Substitutions in a minibinder against the UPF0102 protein Solca_4112

The target was Solca_4112, a UPF0102 family protein from Bacteroidota. Its site comprised a strand edge, a neighbouring helix and the loops around them, including the C-terminal tail.

Target sequence: MATHNDLGKAGEQIAFDHLVKNGYAIIERNWRYQHSEVDLIAQKNNELIFIEVKTRTGNFFGFPEEFVTSRKEKLFGLAADEFIYRSAHTGECRFDIVSITFSTDGKSYQVHHIEDAFFPR

The starting minibinder, 75 residues long: MSREEVLEILKEIIEELGYKVEIEDSNTIRIKERPDLKDLKKIRRILRDMAKRGLLRYFGVGKKPYPYVRIYFKR

Here is the predicted structure of the unmutated complex.
Amino acid sequence: MATHNDLGKAGEQIAFDHLVKNGYAIIERNWRYQHSEVDLIAQKNNELIFIEVKTRTGNFFGFPEEFVTSRKEKLFGLAADEFIYRSAHTGECRFDIVSITFSTDGKSYQVHHIEDAFFPR
Amino acid sequence: MSREEVLEILKEIIEELGYKVEIEDSNTIRIKERPDLKDLKKIRRILRDMAKRGLLRYFGVGKKPYPYVRIYFKR
Repeated sequence: MATHNDLGKAGEQIAFDHLVKNGYAIIERNWRYQHSEVDLIAQKNNELIFIEVKTRTGNFFGFPEEFVTSRKEKLFGLAADEFIYRSAHTGECRFDIVSITFSTDGKSYQVHHIEDAFFPR
Repeated sequence: MSREEVLEILKEIIEELGYKVEIEDSNTIRIKERPDLKDLKKIRRILRDMAKRGLLRYFGVGKKPYPYVRIYFKR
């Protein structure tokens, strides 16, 4: 049986593969700046996309709405701002959630990609 | 051109498209109703042009619960 940490690693890889399959170029994984972290940073159509990956087990329907807490939003924004500064990117940025839900028996999963899920303040 | 002037120009442009707009703080415009896709594309094009001209550095468009635009002003 996979541990909680193993499910998170699997979820991140599934999110990575989903983004690549859908035409995203992955620029960074686990980008950290001070106490802030971004799970994935991608680019598509001249947009710079910052992705939070969420992994869980459960039923595939009746899911709560996915969102990021206010504190997590602020930390995400700090890391994203530093990355934008260092990369000299100008133009549009996007903040997504990719939610991976494994079935309770672990034999299948569902990907829920929420584009423009939040915008850090 | 100041950050405040850029925000006021964006507010006027978006209001001309027929939307109610509020400047929330020094880097956020809130559109108080969801623009249709055509108008949202126009707003994005204007923002990209402004970024190219150095009037702003980067932007994003939050869509829930109401669309808003956040502008980071490069000094």

Every structure and every statement about binding here came from computation, not experiment.

In the starting model, the binder's third strand paired with the target backbone at Gly91 and Cys93, while its fourth strand reached the target's Phe119 and Arg121. This design served as the first lead.

The first mutant, Arg44Ile, replaced an arginine in the binder's second helix that lay against target Glu92 and formed a salt bridge with it. The predicted call was far worse. The binder could no longer be placed reliably, which suggested that the charge pair, impossible for isoleucine, helped locate it.

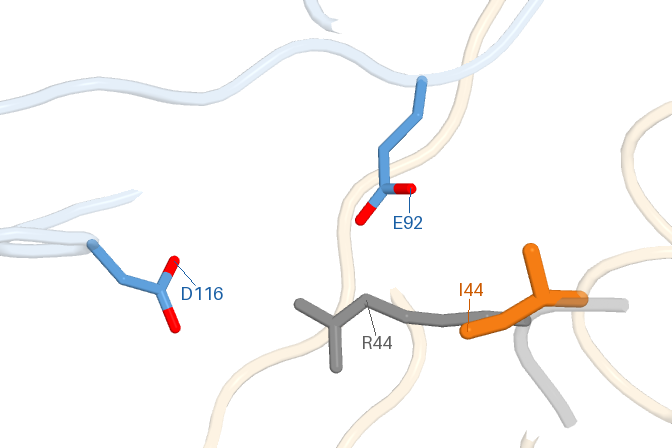
Arg44Ile with target Glu92 and Asp116, showing the old side chain in gray, the new one in orange and target residues in blue. Here and below, any dashes link polar atoms that lie close in one sampled model; the discussion ignores those that don't recur across predictions.

Arg70Gln altered a fourth-strand residue that touched target Phe119 and Arg121, close to the latter's positive charge. With glutamine in the sequence, predicted affinity was about the same. Gln70 made no lasting target contact, so lost packing may have offset relief from repulsion.

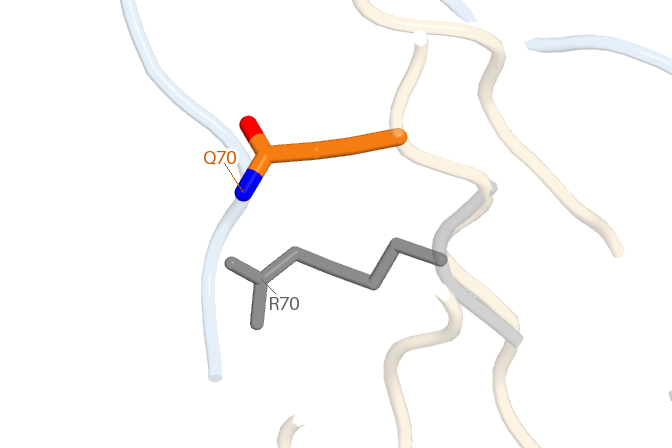
Arg70Gln, with the old binder laid onto the new pose and no target residue near enough to draw.

Arg70Lys exchanged the same arginine for another cation. This mutant's affinity was estimated to be lower than the current lead's. Lysine still touched target Phe119, and binder Arg75 gained contacts with target Glu82 and Tyr85. Perhaps lysine kept the repulsion from target Arg121 without arginine's compensating packing against it.

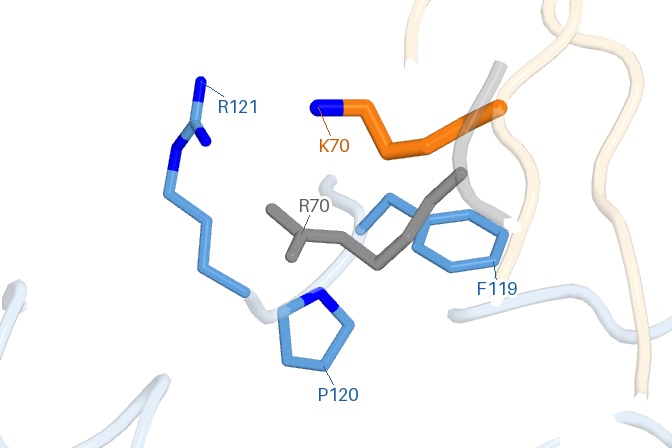
Arg70Lys with target Phe119, Pro120 and Arg121.

Arg57Gln and Tyr68Phe came together. On the third strand, Arg57 had bonded backbone to backbone with target Gly91; on the fourth, Tyr68 had no regular target partner. The pair was expected to raise affinity, and this mutant became the current lead. Gln57 kept the pairing and added a hydrogen bond to the backbone of target His89, while Phe68 met target Phe119. Binder Arg75 also formed a salt bridge with target Glu82 and rested on Tyr85. Both the amide and the less polar ring plausibly helped, but neither was tested alone.

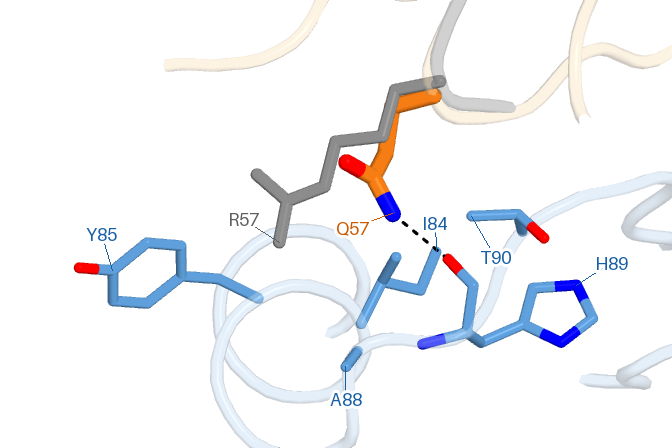
Arg57Gln with target Ile84, Tyr85, Ala88, His89 and Thr90.

The next mutant combined Gln57Arg, at the residue bonded to target His89 and Gly91, with Gly60Arg, at a third-strand glycine that grazed target Cys93 and Phe119. The computed verdict was far worse, and no dependable binding arrangement emerged. Since the starting design had accommodated Arg57, I suspect the bulky charge at position 60, though that was not isolated.

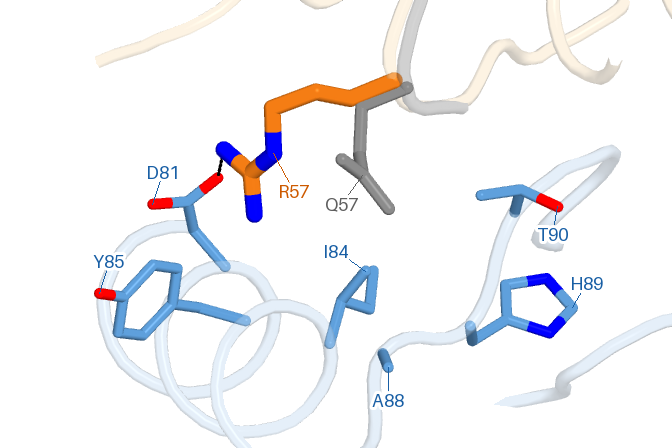
Gln57Arg with target Asp81, Ile84, Tyr85, Ala88, His89 and Thr90.

Phe59Asn changed a third-strand residue whose backbone paired with target Gly91 and Cys93, and which lay against Gly91 and Glu92. Once asparagine was in place, predicted affinity fell sharply. The docking became uncertain, possibly because a small polar side chain could not cover the paired strands as the ring had.

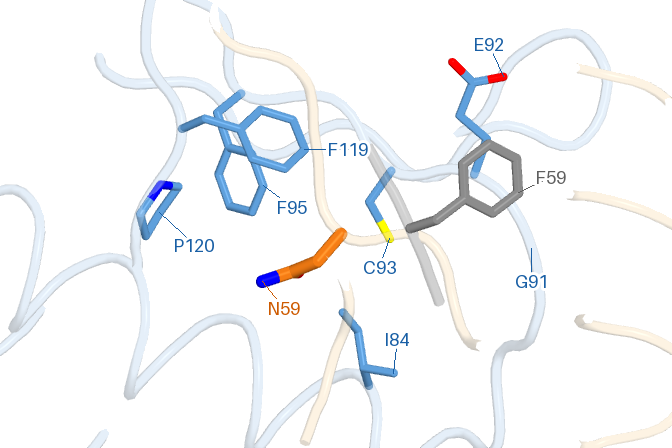
Phe59Asn laid onto the earlier pose, with target residues including Gly91, Glu92 and Cys93.

Ile14Phe lay in the binder's first helix, where isoleucine had no persistent contact with the target. The mutant's estimated affinity was close to the current lead's. Phenylalanine made no such contact either, and it was not carried forward.

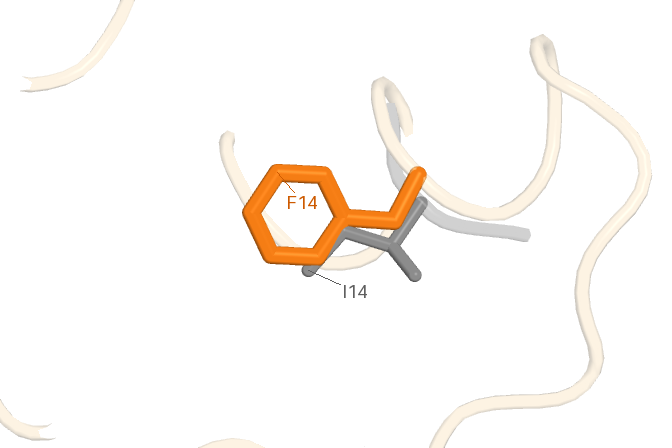
Ile14Phe, with no target residue near enough to draw.

Phe59Val replaced the ring over target Gly91 and Glu92 with a small branched side chain. It was expected to lower affinity greatly. The model found no convincing placement, suggesting that hydrophobicity and a preference for strands were not enough here.

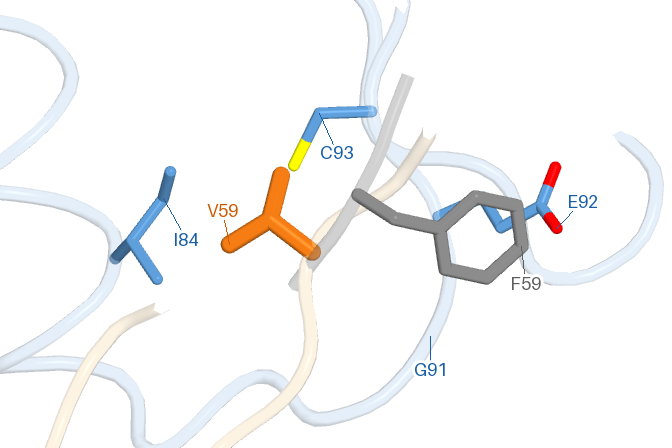
Phe59Val with target Ile84, Gly91, Glu92 and Cys93.

Arg70Gln was then tried in the current lead, where the arginine hydrogen-bonded to the backbone of target Phe119 and lay against Arg121. The prediction was no real difference, and arginine stayed. Gln70 touched Phe119, and binder Glu24 gained a salt bridge with target Arg121, perhaps making an even trade.

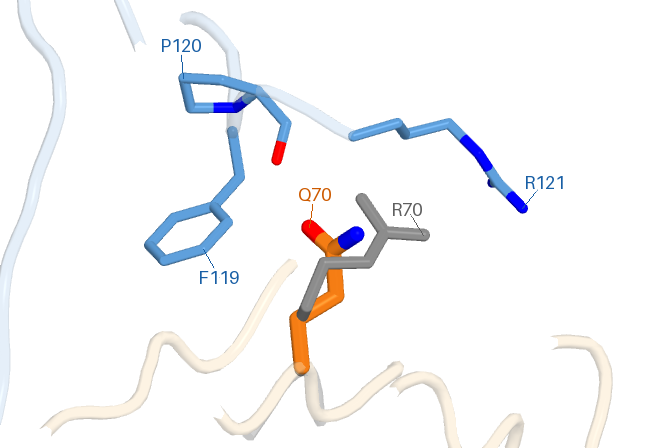
Arg70Gln with target Phe119, Pro120 and Arg121.

Gln57Leu replaced the residue that hydrogen-bonded to the target backbone at His89 and Gly91. With leucine present, modelled affinity was much lower. Leu57 touched target Ile84 and binder Tyr58 settled against target Asp81, but those hydrogen bonds disappeared. Binder Arg70 and Arg75 also lost their packing against target Arg121 and Tyr85, respectively. A greasy contact apparently could not replace the polar attachment to this loop.

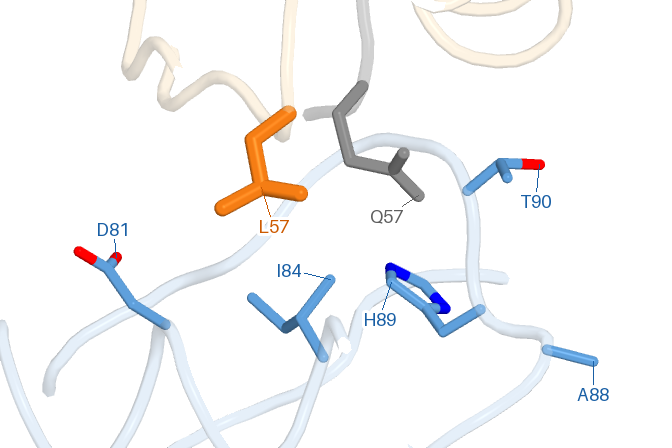
Gln57Leu with target Asp81, Ile84, Ala88, His89 and Thr90.

Lys63Ile changed a binder loop residue that had initially formed a salt bridge with target Asp116 but by now only brushed it. Affinity was estimated to be higher than the current lead's, and the substitution was kept. Ile63 had no stable target contact. Binder Tyr58 gained packing against target Asp81, but it had done so with Gln57Leu too, so the contacts did not explain the gain.

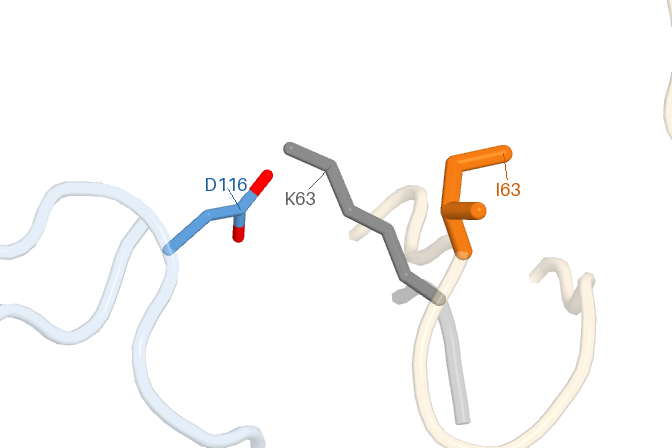
Lys63Ile with target Asp116.

Arg75Leu removed the binder's terminal arginine, which by then formed salt bridges with Asp81 and Glu82 and leaned on Tyr85 in the target helix. It was expected to weaken binding greatly. Leu75 found no lasting partner and the binder shifted. Its Tyr72 gained packing against target Pro120, but Gln57 lost its bond to target His89, and Tyr58 and Phe68 their packing against target Asp81 and Phe119. The positive charge probably helped orient the whole interface.

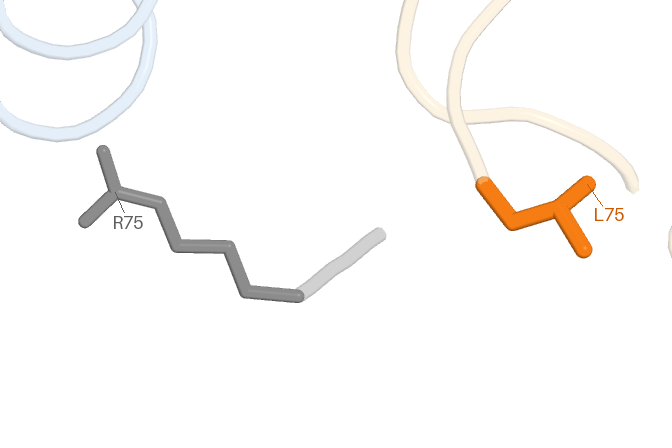
Arg75Leu, with the old binder laid onto the new pose and no target residue near enough to draw.

Phe59Arg put a cation where the ring had rested on target Gly91 and Glu92. The predicted call was far worse. No trustworthy complex formed in the model, so any attraction to Glu92 seemingly failed to make up for the ring.

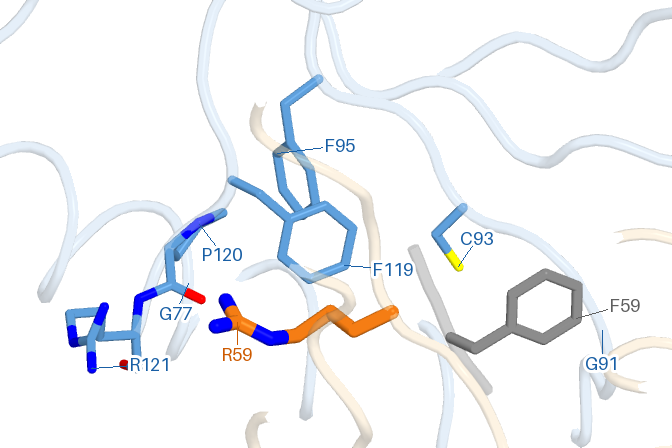
Phe59Arg laid onto the earlier pose, with target residues including Gly91, Cys93, Phe95 and Phe119.

Gly60Leu added a side chain where glycine had scarcely reached target Cys93 and Phe119. Once it was in the sequence, predicted affinity rose, and this mutant became the current lead. Leu60 nestled against target Cys93, Phe95 and Phe119, while binder Arg70 and Tyr72 gave up packing against Phe119. Leucine likely filled a hydrophobic hollow, which would also fit the poor prediction for the mutant carrying Arg60.

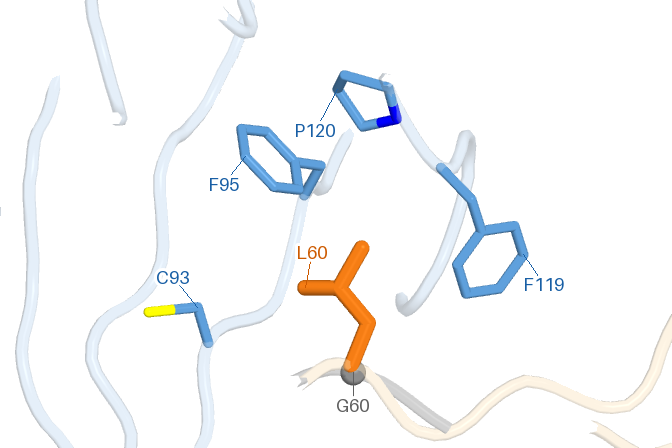
Gly60Leu with target Cys93, Phe95, Phe119 and Pro120.

Phe59Lys swapped the ring covering target Gly91 and Glu92 for a flexible, charged chain. The mutant's estimated affinity was far below the current lead's. As with asparagine, valine and arginine, the binder's position was left uncertain, pointing to a need for a broad nonpolar face.

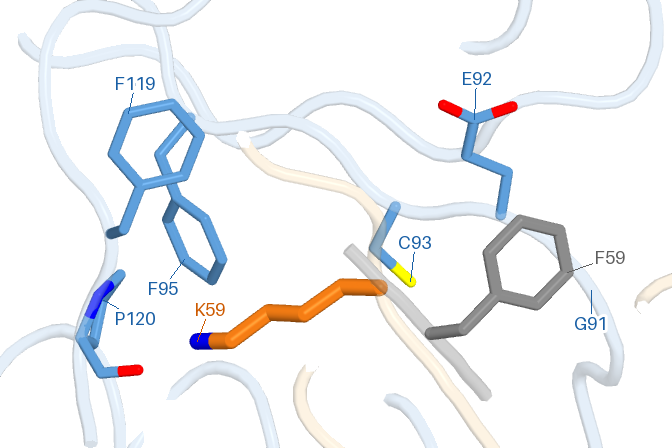
Phe59Lys laid onto the earlier pose, with target residues including Gly91, Glu92 and Cys93.

Arg70Tyr replaced the arginine that bonded to the backbone of target Phe119 and flanked Arg121. It was expected to reduce affinity substantially. Tyr70 lay against Phe119, and binder Tyr72 lost its hydrogen bond to the backbone of target Pro120. Because glutamine had been tolerated, disturbance by the rigid ring seemed a likelier cause than the loss of arginine.

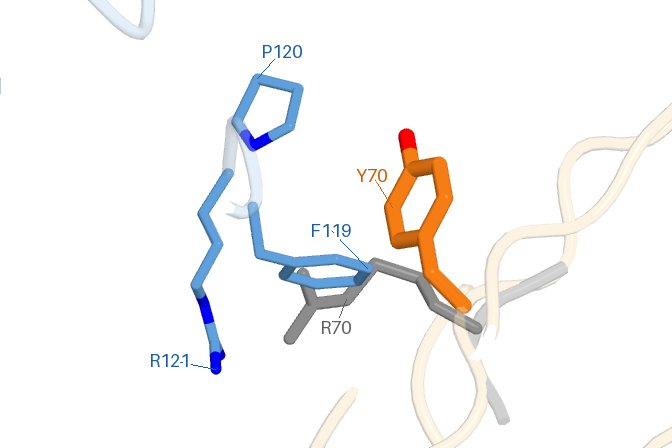
Arg70Tyr with target Phe119, Pro120 and Arg121.

Tyr58Phe and Tyr72Trp were made together. Tyr58, on the third strand, had hydrogen-bonded to target Asp81 and touched Ile84 and Cys93; Tyr72, on the fourth, had bonded to the backbone of target Pro120. The computed verdict was far worse. Phe58 contacted target Leu48, Ile84 and the stretch from His89 to Cys93, while Trp72 bonded to Asp81 and touched Ile84, Tyr85 and Cys93. Binder Gln57 and Phe68 gained new contacts, but Arg44 lost its packing against target Glu92 and Arg70 its bond to target Phe119. The interface appeared to have rearranged unfavorably, and neither substitution could be blamed alone.

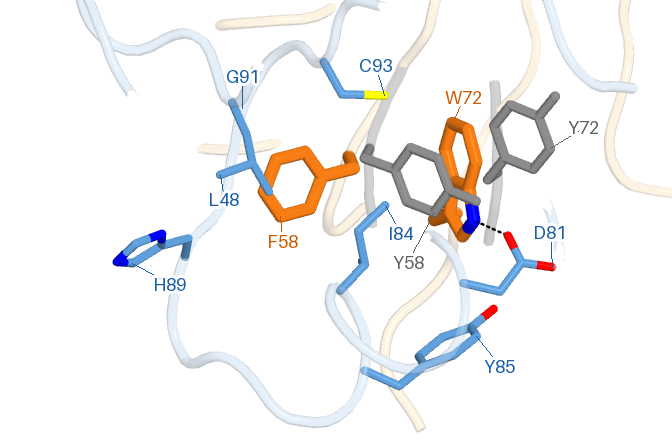
Tyr58Phe and Tyr72Trp with target residues including Asp81, Ile84, Tyr85 and Cys93.

The best design carried Arg57Gln, Gly60Leu, Lys63Ile and Tyr68Phe. It was predicted to bind far better than the starting design, and its interface was modelled with confidence.

Final sequence: MSREEVLEILKEIIEELGYKVEIEDSNTIRIKERPDLKDLKKIRRILRDMAKRGLLQYFLVGIKPYPFVRIYFKR

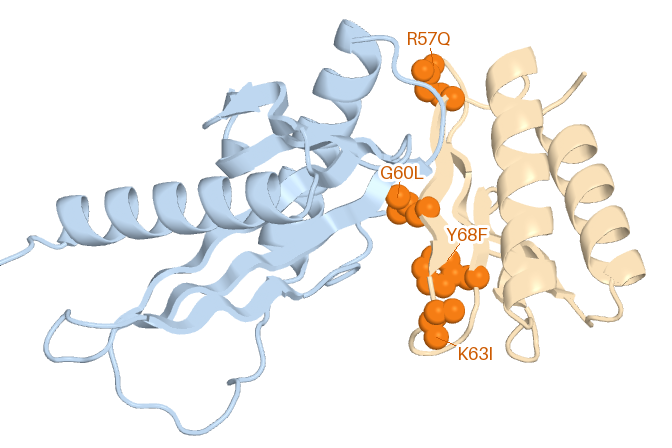
The final complex, with the target in pale blue, the binder in pale orange and side chains that differ from the start as orange spheres.

For this target, the predictions favored a binder strand paired with target Gly91 and Cys93. Along that strand they preferred glutamine at 57 to bond to the His89 backbone, phenylalanine at 59 over Gly91 and Glu92, and leucine at 60 against Cys93, Phe95 and Phe119. Around it, they favored arginines at binder positions 44 and 75, facing target Glu92 and the acidic Asp81 and Glu82, respectively. Binder Phe68 beside target Phe119 was supported only jointly with Gln57, and the hydrogen-bonding tyrosines at 58 and 72 only as a pair. Isoleucine was preferred at 63 for no evident reason, and position 70 accepted arginine or glutamine. The predictions argued against aliphatic replacements at 44, 57 and 75, lysine or tyrosine at 70, loss of the ring at 59 and, probably, a bulky charge at 60.